The starting design is an antibody Fv with no reliably predicted position on its target, the NIF3/CutA domain of Bacillus subtilis YqfO. All structures and binding effects here are computed estimates, not measurements.

Target sequence: MVQISFYVPEIDLEIVKNAMFDAGAGRYNNYEQCAWQTIGMGQFKPIGDAHPTIGLLDKLEVIKEYKVEMICTDDHLPRALEAMKFAHPYEEIAYTVIKMENQ

Starting design: VH: EVQLVESGGGVVQPGRSLRLSCAASGFTFSDYYMHWVRQAPGKGPEWVAVISGIFGLTHSADSVKGRFTISRDNSFNTLYLQMNSLGPEDTAVYYCARESVLSASPRSKPVLEFWGQGTLVTVSS VL: QSVLTQPPSVSGAPGQRVTISCTGSSSKFSADDPVHWYQQLPGRAPKLLIFDNNYRLSGVPDRFSGSKSGTSASLAITGLQTEDEAYYYCQSRLTSSPSLVFGGGTKVTVL

The prefixes H: and L: mark the binder's heavy and light chains, and target residues have no prefix. Numbering is sequential along each chain. Each candidate is built on and compared with the running best, initially the starting design.

## Candidate 1

Is H:G53→K + H:I54→R a gain, a loss or neutral for binding?

Prediction: A gain, and both substitutions carry forward. The binder now has a defined pose, with CDR-H2 against a target helix. H:R54 makes a backbone hydrogen bond to target E82, which H:K53 only grazes. Positive charge plausibly suits this acidic spot, though neither substitution is tested alone.

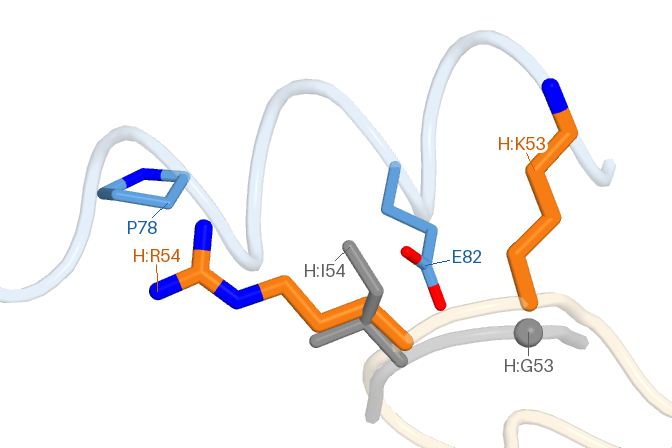
H:G53→K + H:I54→R near target P78 and E82, with old side chains gray, new ones orange and target residues blue. The close-ups each come from a single predicted structure, whose polar contacts are dashed; a bond that most other predictions lack is treated as absent in the text.

## Candidate 2

Would you expect H:F55→W + H:T58→K + L:R93→L to destabilise the complex?

Prediction: Yes, probably severely, so the running best stays. No dependable pose remains. Beforehand, H:F55 rests on target P78, R79 and E82, H:T58 brushes F86, and L:R93 in CDR-L3 forms a salt bridge with D12. Leucine cannot keep that bridge, although the other substitutions may also hurt.

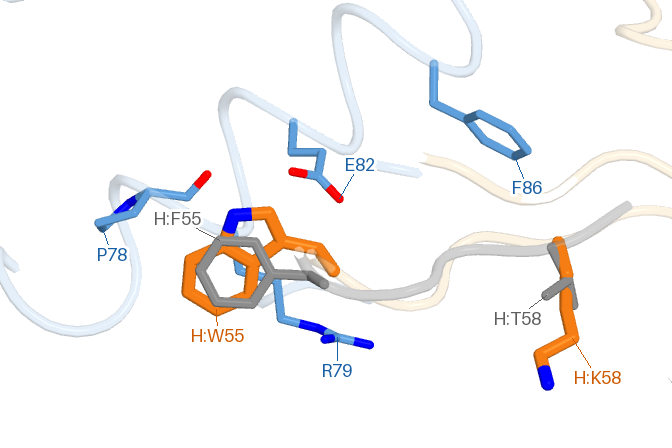
H:F55→W + H:T58→K overlaid on the earlier pose, with target P78, R79, E82 and F86.

## Candidate 3

Is H:L57→E + H:S100→D affinity-enhancing, affinity-reducing or neutral?

Prediction: Strongly affinity-reducing, and the pair is dropped. H:L57 in CDR-H2 lies against target E82, A83 and F86, while H:S100 in CDR-H3 skims E91. With the substitutions, placement becomes uncertain. Each puts a carboxylate near a target glutamate, so repulsion is a likely cause.

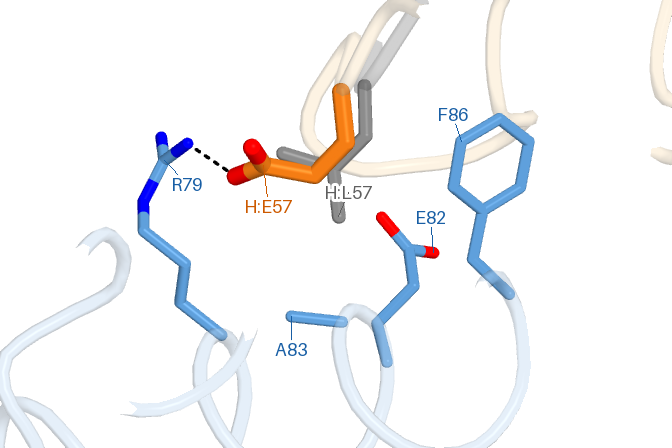
H:L57→E with target R79, E82, A83 and F86.

## Candidate 4

Would L:R93→I be preferred over the running best for engaging the target?

Prediction: No, the running best binds far better and stays. This substitution alone unsettles the pose. Arginine pairs with target D12 and leans on P89, and the shorter, uncharged isoleucine presumably cannot replace its reach or polar bonding.

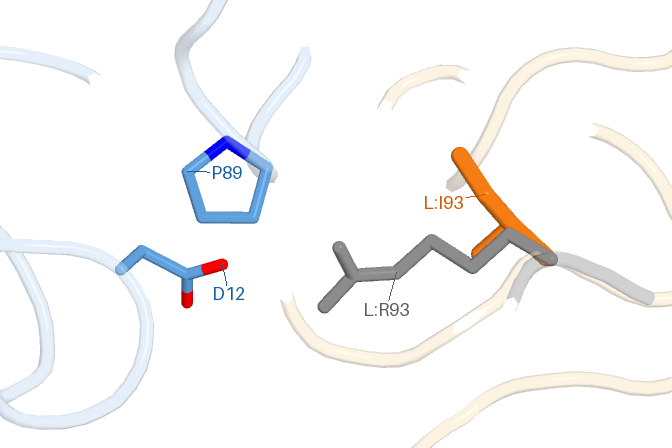
L:R93→I overlaid on the earlier pose, with target D12 and P89.

## Candidate 5

Is it fair to say that H:L57→S + L:S97→T outperforms the running best?

Prediction: No, it underperforms badly, lacks a clear pose and is discarded. L:S97 has no lasting target contact to lose. Suspicion therefore falls on H:L57, where a small polar serine would cover target A83 and F86 poorly.

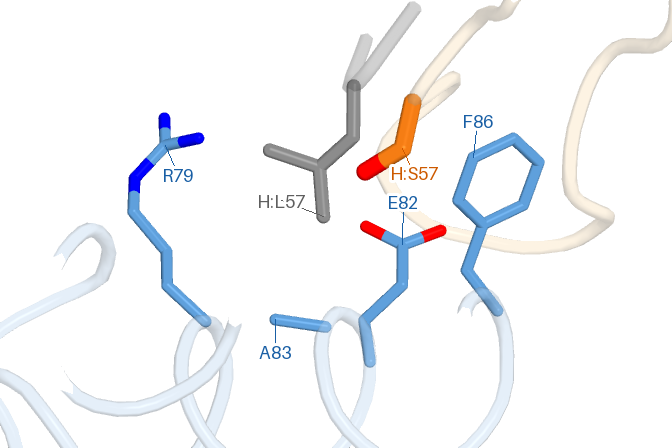
H:L57→S with target R79, E82, A83 and F86.

## Candidate 6

Does H:I51→L + H:S103→E + L:S96→T count as a gain, a loss or neutral?

Prediction: A large loss, and nothing is kept. In the running best, H:S103 sits against target E91, L:S96 hydrogen-bonds to the backbone of I11, and H:I51 makes no consistent contact. The candidate has no settled placement, perhaps because the new glutamate repels E91 or threonine's methyl disturbs the hydrogen bond.

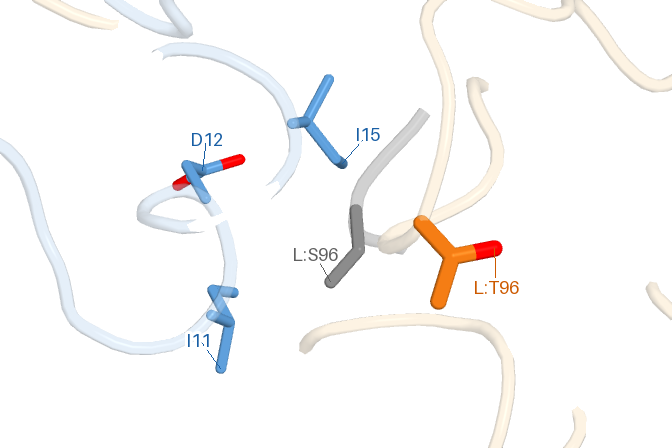
L:S96→T with target I11, D12 and I15.

## Candidate 7

Would H:F55→R + H:R107→Q + L:R93→L destabilise the complex?

Prediction: Yes, probably greatly, so the running best stands. The candidate gives up the aromatic ring on target P78, R79 and E82, the salt bridge to D12, and an arginine lightly touching T53, P89 and Y90. Any of these could contribute to its unresolved pose.

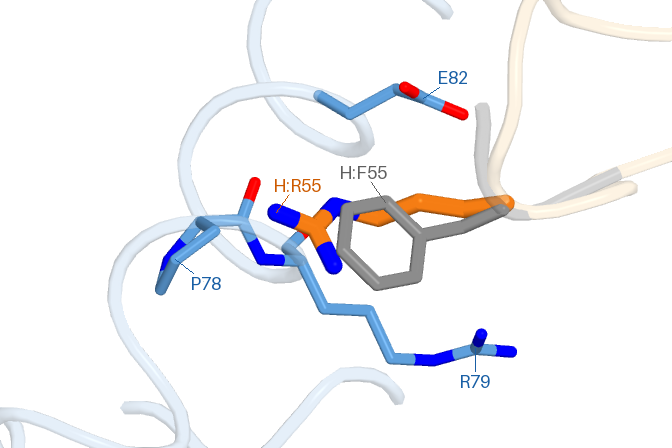
H:F55→R overlaid on the earlier pose, with target P78, R79 and E82.

## Candidate 8

How would you classify the effect of H:S105→D + H:R107→L + L:Y55→M on affinity?

Prediction: Strongly affinity-reducing, and the set is dropped. Beforehand, L:Y55 in CDR-L2 rests on target H51, H:R107 makes only glancing contacts and H:S105 has no regular partner. Afterwards no pose is trustworthy. A more negative CDR-H3 may be unwelcome near target E91 and E92, and losing the tyrosine ring may add to that.

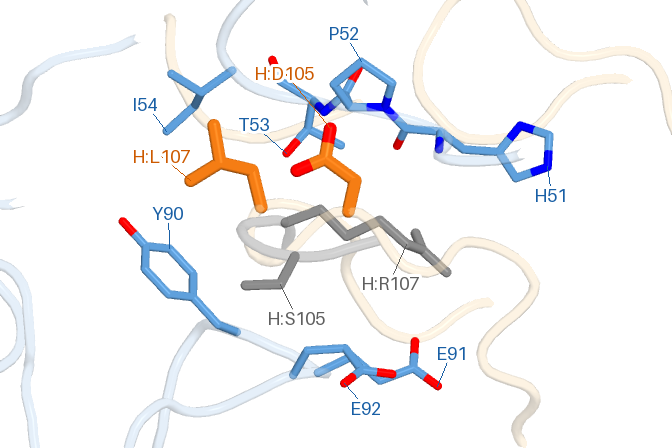
H:S105→D + H:R107→L overlaid on the earlier pose, with target residues including H51, T53, Y90, E91 and E92.

## Candidate 9

Would H:I51→L + H:V101→I + H:S105→N be preferred over the running best?

Prediction: No, the running best binds far better and is retained. Of the original residues, only H:V101 reaches the target, just grazing E91. The contacts do not explain why such mild substitutions leave the pose undefined.

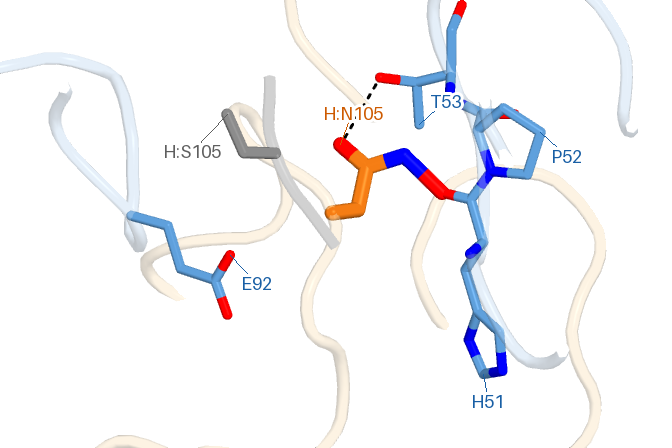
H:S105→N with target H51, P52, T53 and E92.

## Candidate 10

Does L:P98→L outperform the running best in binding?

Prediction: Yes, and it carries forward. Proline in CDR-L3 hardly reaches target F86, whereas leucine settles against both F86 and A87. The longer nonpolar side chain probably covers this hydrophobic end of the helix more fully.

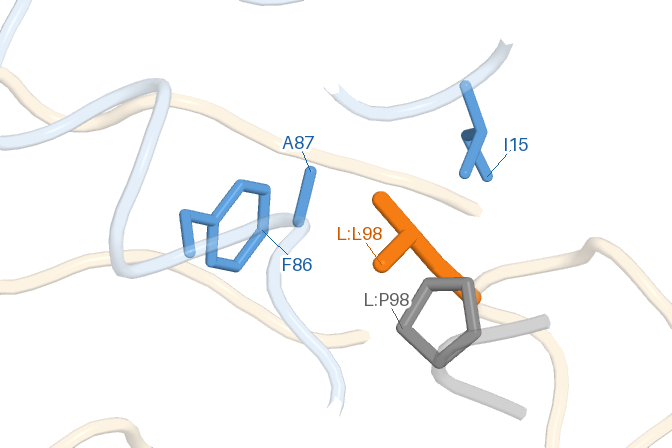
L:P98→L with target I15, F86 and A87.

## Candidate 11

Is H:S52→A + H:F55→W + H:G56→F a gain, a loss or neutral?

Prediction: A loss, so the running best stays. Alanine still meets target F86 but lacks the serine hydroxyl that bonds to E82. Tryptophan keeps the old packing while its backbone hydrogen bond moves from E82 to R79, and H:F56 finds no stable partner. H:R54 also loses its bond to E82, and a new one from H:Y33 apparently does not compensate.

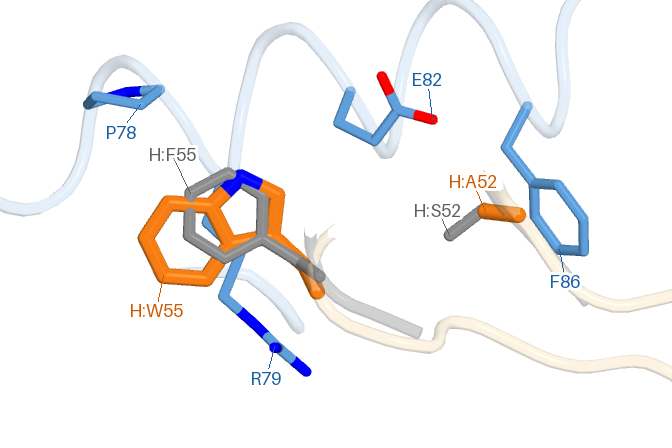
H:S52→A + H:F55→W with target P78, R79, E82 and F86.

## Candidate 12

Would you expect H:S103→R + H:P106→I + L:T95→S to destabilise the complex?

Prediction: No, it is likely stabilised, and all three carry forward. H:R103 turns a faint contact with target E91 into packing and a salt bridge. H:I106 rests on Y90 as proline does, and L:S95, like threonine, has no persistent contact. Elsewhere, H:R107 gains packing on P89, L:D52 leaves T53, and H:E99 no longer sits close to E91. Better charge matching may explain the gain, though no substitution is isolated.

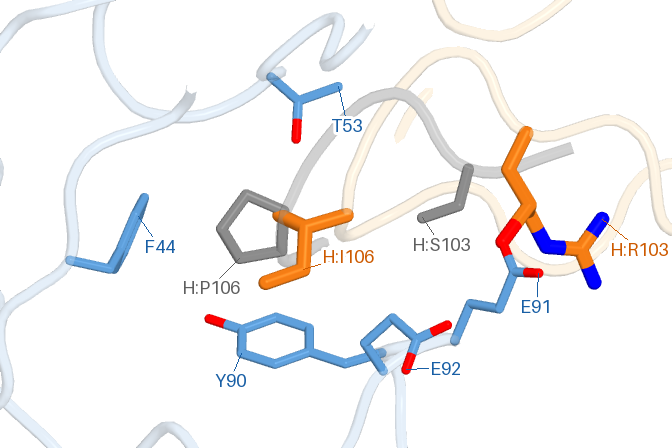
H:S103→R + H:P106→I with target F44, T53, Y90, E91 and E92.

## Candidate 13

Is H:V101→P affinity-enhancing, affinity-reducing or neutral?

Prediction: Affinity-reducing, so valine stays. Its light touch on target E91 disappears, although H:K109 gains a salt bridge with D12. These contacts explain little, but proline may restrict the CDR-H3 backbone unfavourably.

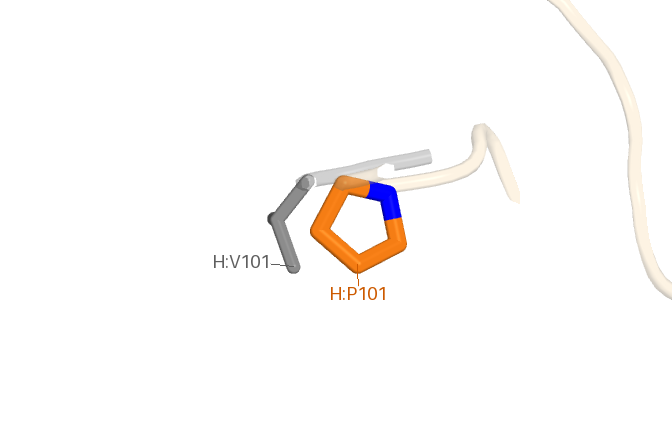
H:V101→P, with no target residue near enough to draw.

## Candidate 14

Would H:V101→P + L:D32→E + L:P34→A be preferred for engaging the target?

Prediction: No, the running best binds better and remains. Proline again loses touch with target E91, and neither CDR-L1 position engages the target consistently before or after. H:R107 gains packing on target I54. Given the previous candidate, proline is the likeliest liability.

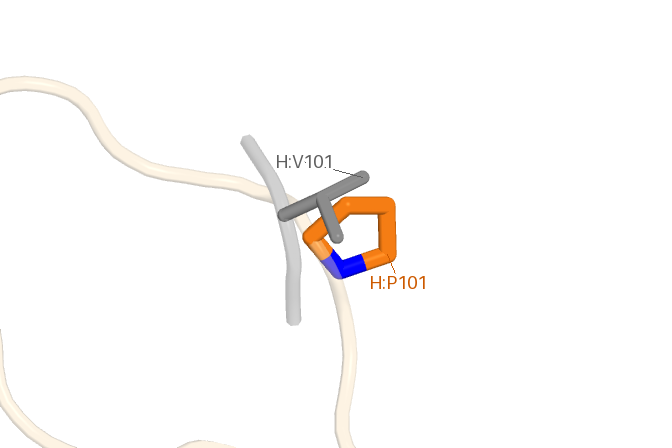
H:V101→P in this candidate, with no target residue within drawing range.

## Candidate 15

Is it fair to say that H:I51→V + H:L57→V + H:R107→H outperforms the running best?

Prediction: No, it falls far short and is dropped. By now H:R107 lies against target I11, P89 and Y90 and forms a salt bridge with D12, whereas histidine merely brushes I11. H:V57 keeps R79 and A83 but loses E82 and F86, and H:V51 loses a faint F86 contact. Shorter side chains seem to weaken two patches at once, despite a new backbone hydrogen bond from H:G56 to R79.

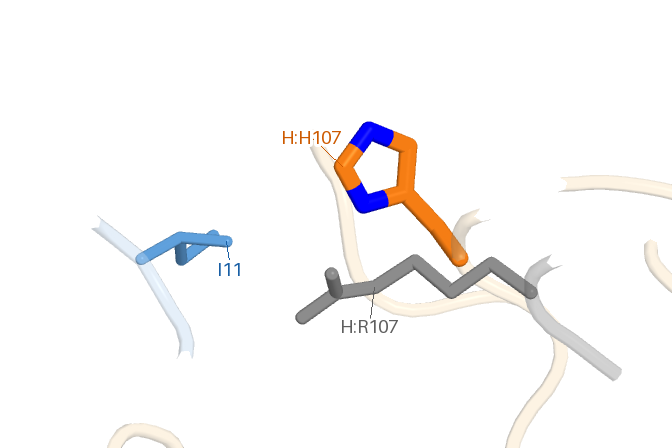
H:R107→H beside target I11, with the old binder overlaid on the new pose.

## Candidate 16

Is H:S105→Y + H:P110→G + L:D32→E a gain, a loss or neutral?

Prediction: A gain, and all three are kept. H:Y105 trades a backbone hydrogen bond with target H51 and contact with T53 for packing on aromatic F44. The longer L:E32 reaches I11, while H:G110, like the proline, has no steady partner but may loosen the loop. H:H59 now meets F86, and H:K109 and L:R93 bond to the backbones of H88 and F86, respectively. Together these apparently outweigh losing H:R103's packing and salt bridge with E91 and H:F55's backbone bond to R79.

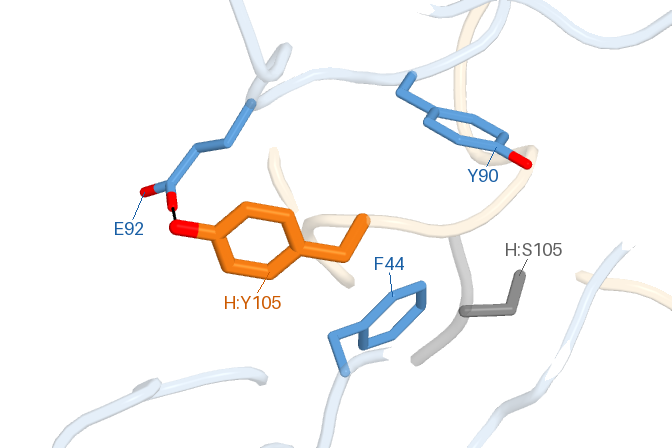
H:S105→Y with target F44, Y90 and E92, the old binder overlaid on the new pose.

## What does this target want from a binder?

Candidate 16 is the best overall, with a confidently modelled interface and far better predicted binding than the start.

Final design: VH: EVQLVESGGGVVQPGRSLRLSCAASGFTFSDYYMHWVRQAPGKGPEWVAVISKRFGLTHSADSVKGRFTISRDNSFNTLYLQMNSLGPEDTAVYYCARESVLRAYIRSKGVLEFWGQGTLVTVSS VL: QSVLTQPPSVSGAPGQRVTISCTGSSSKFSAEDPVHWYQQLPGRAPKLLIFDNNYRLSGVPDRFSGSKSGTSASLAITGLQTEDEAYYYCQSRLSSSLSLVFGGGTKVTVL

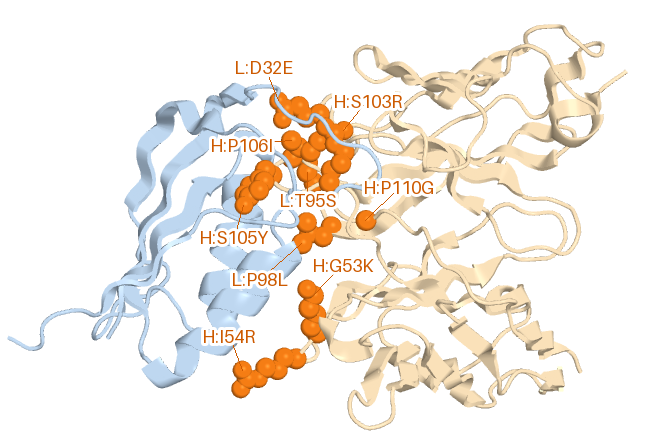
The final complex, with the target pale blue, the binder pale orange and side chains that differ from the start as orange spheres.

The predictions favour nonpolar cover for the target helix from P78 to A87, together with hydrogen bonds to E82. H:F55 and H:L57 lie along this helix, H:Y33, H:V50 and H:H59 gather around F86, and the H:S52 hydroxyl and CDR-H2 backbone bond to E82. L:L98, the one gain traced to a single substitution, covers target I15 and A87.

Around target D12 and the stretch from K85 to Y90, they favour long basic side chains. H:R107 supplies packing and the final salt bridge to D12, while H:K109 and L:R93 bond to the target backbone. An aromatic H:Y105 against F44 and L:E32 against I11 also appear suitable, though they succeed only as part of a group.

The predictions disfavour an aliphatic replacement for L:R93 and proline in place of H:V101. With less certainty, because the substitutions come in combinations, they also disfavour new acidic residues near target E82 or E91, shorter side chains at H:L57 or H:R107, and replacing H:S52 or H:F55.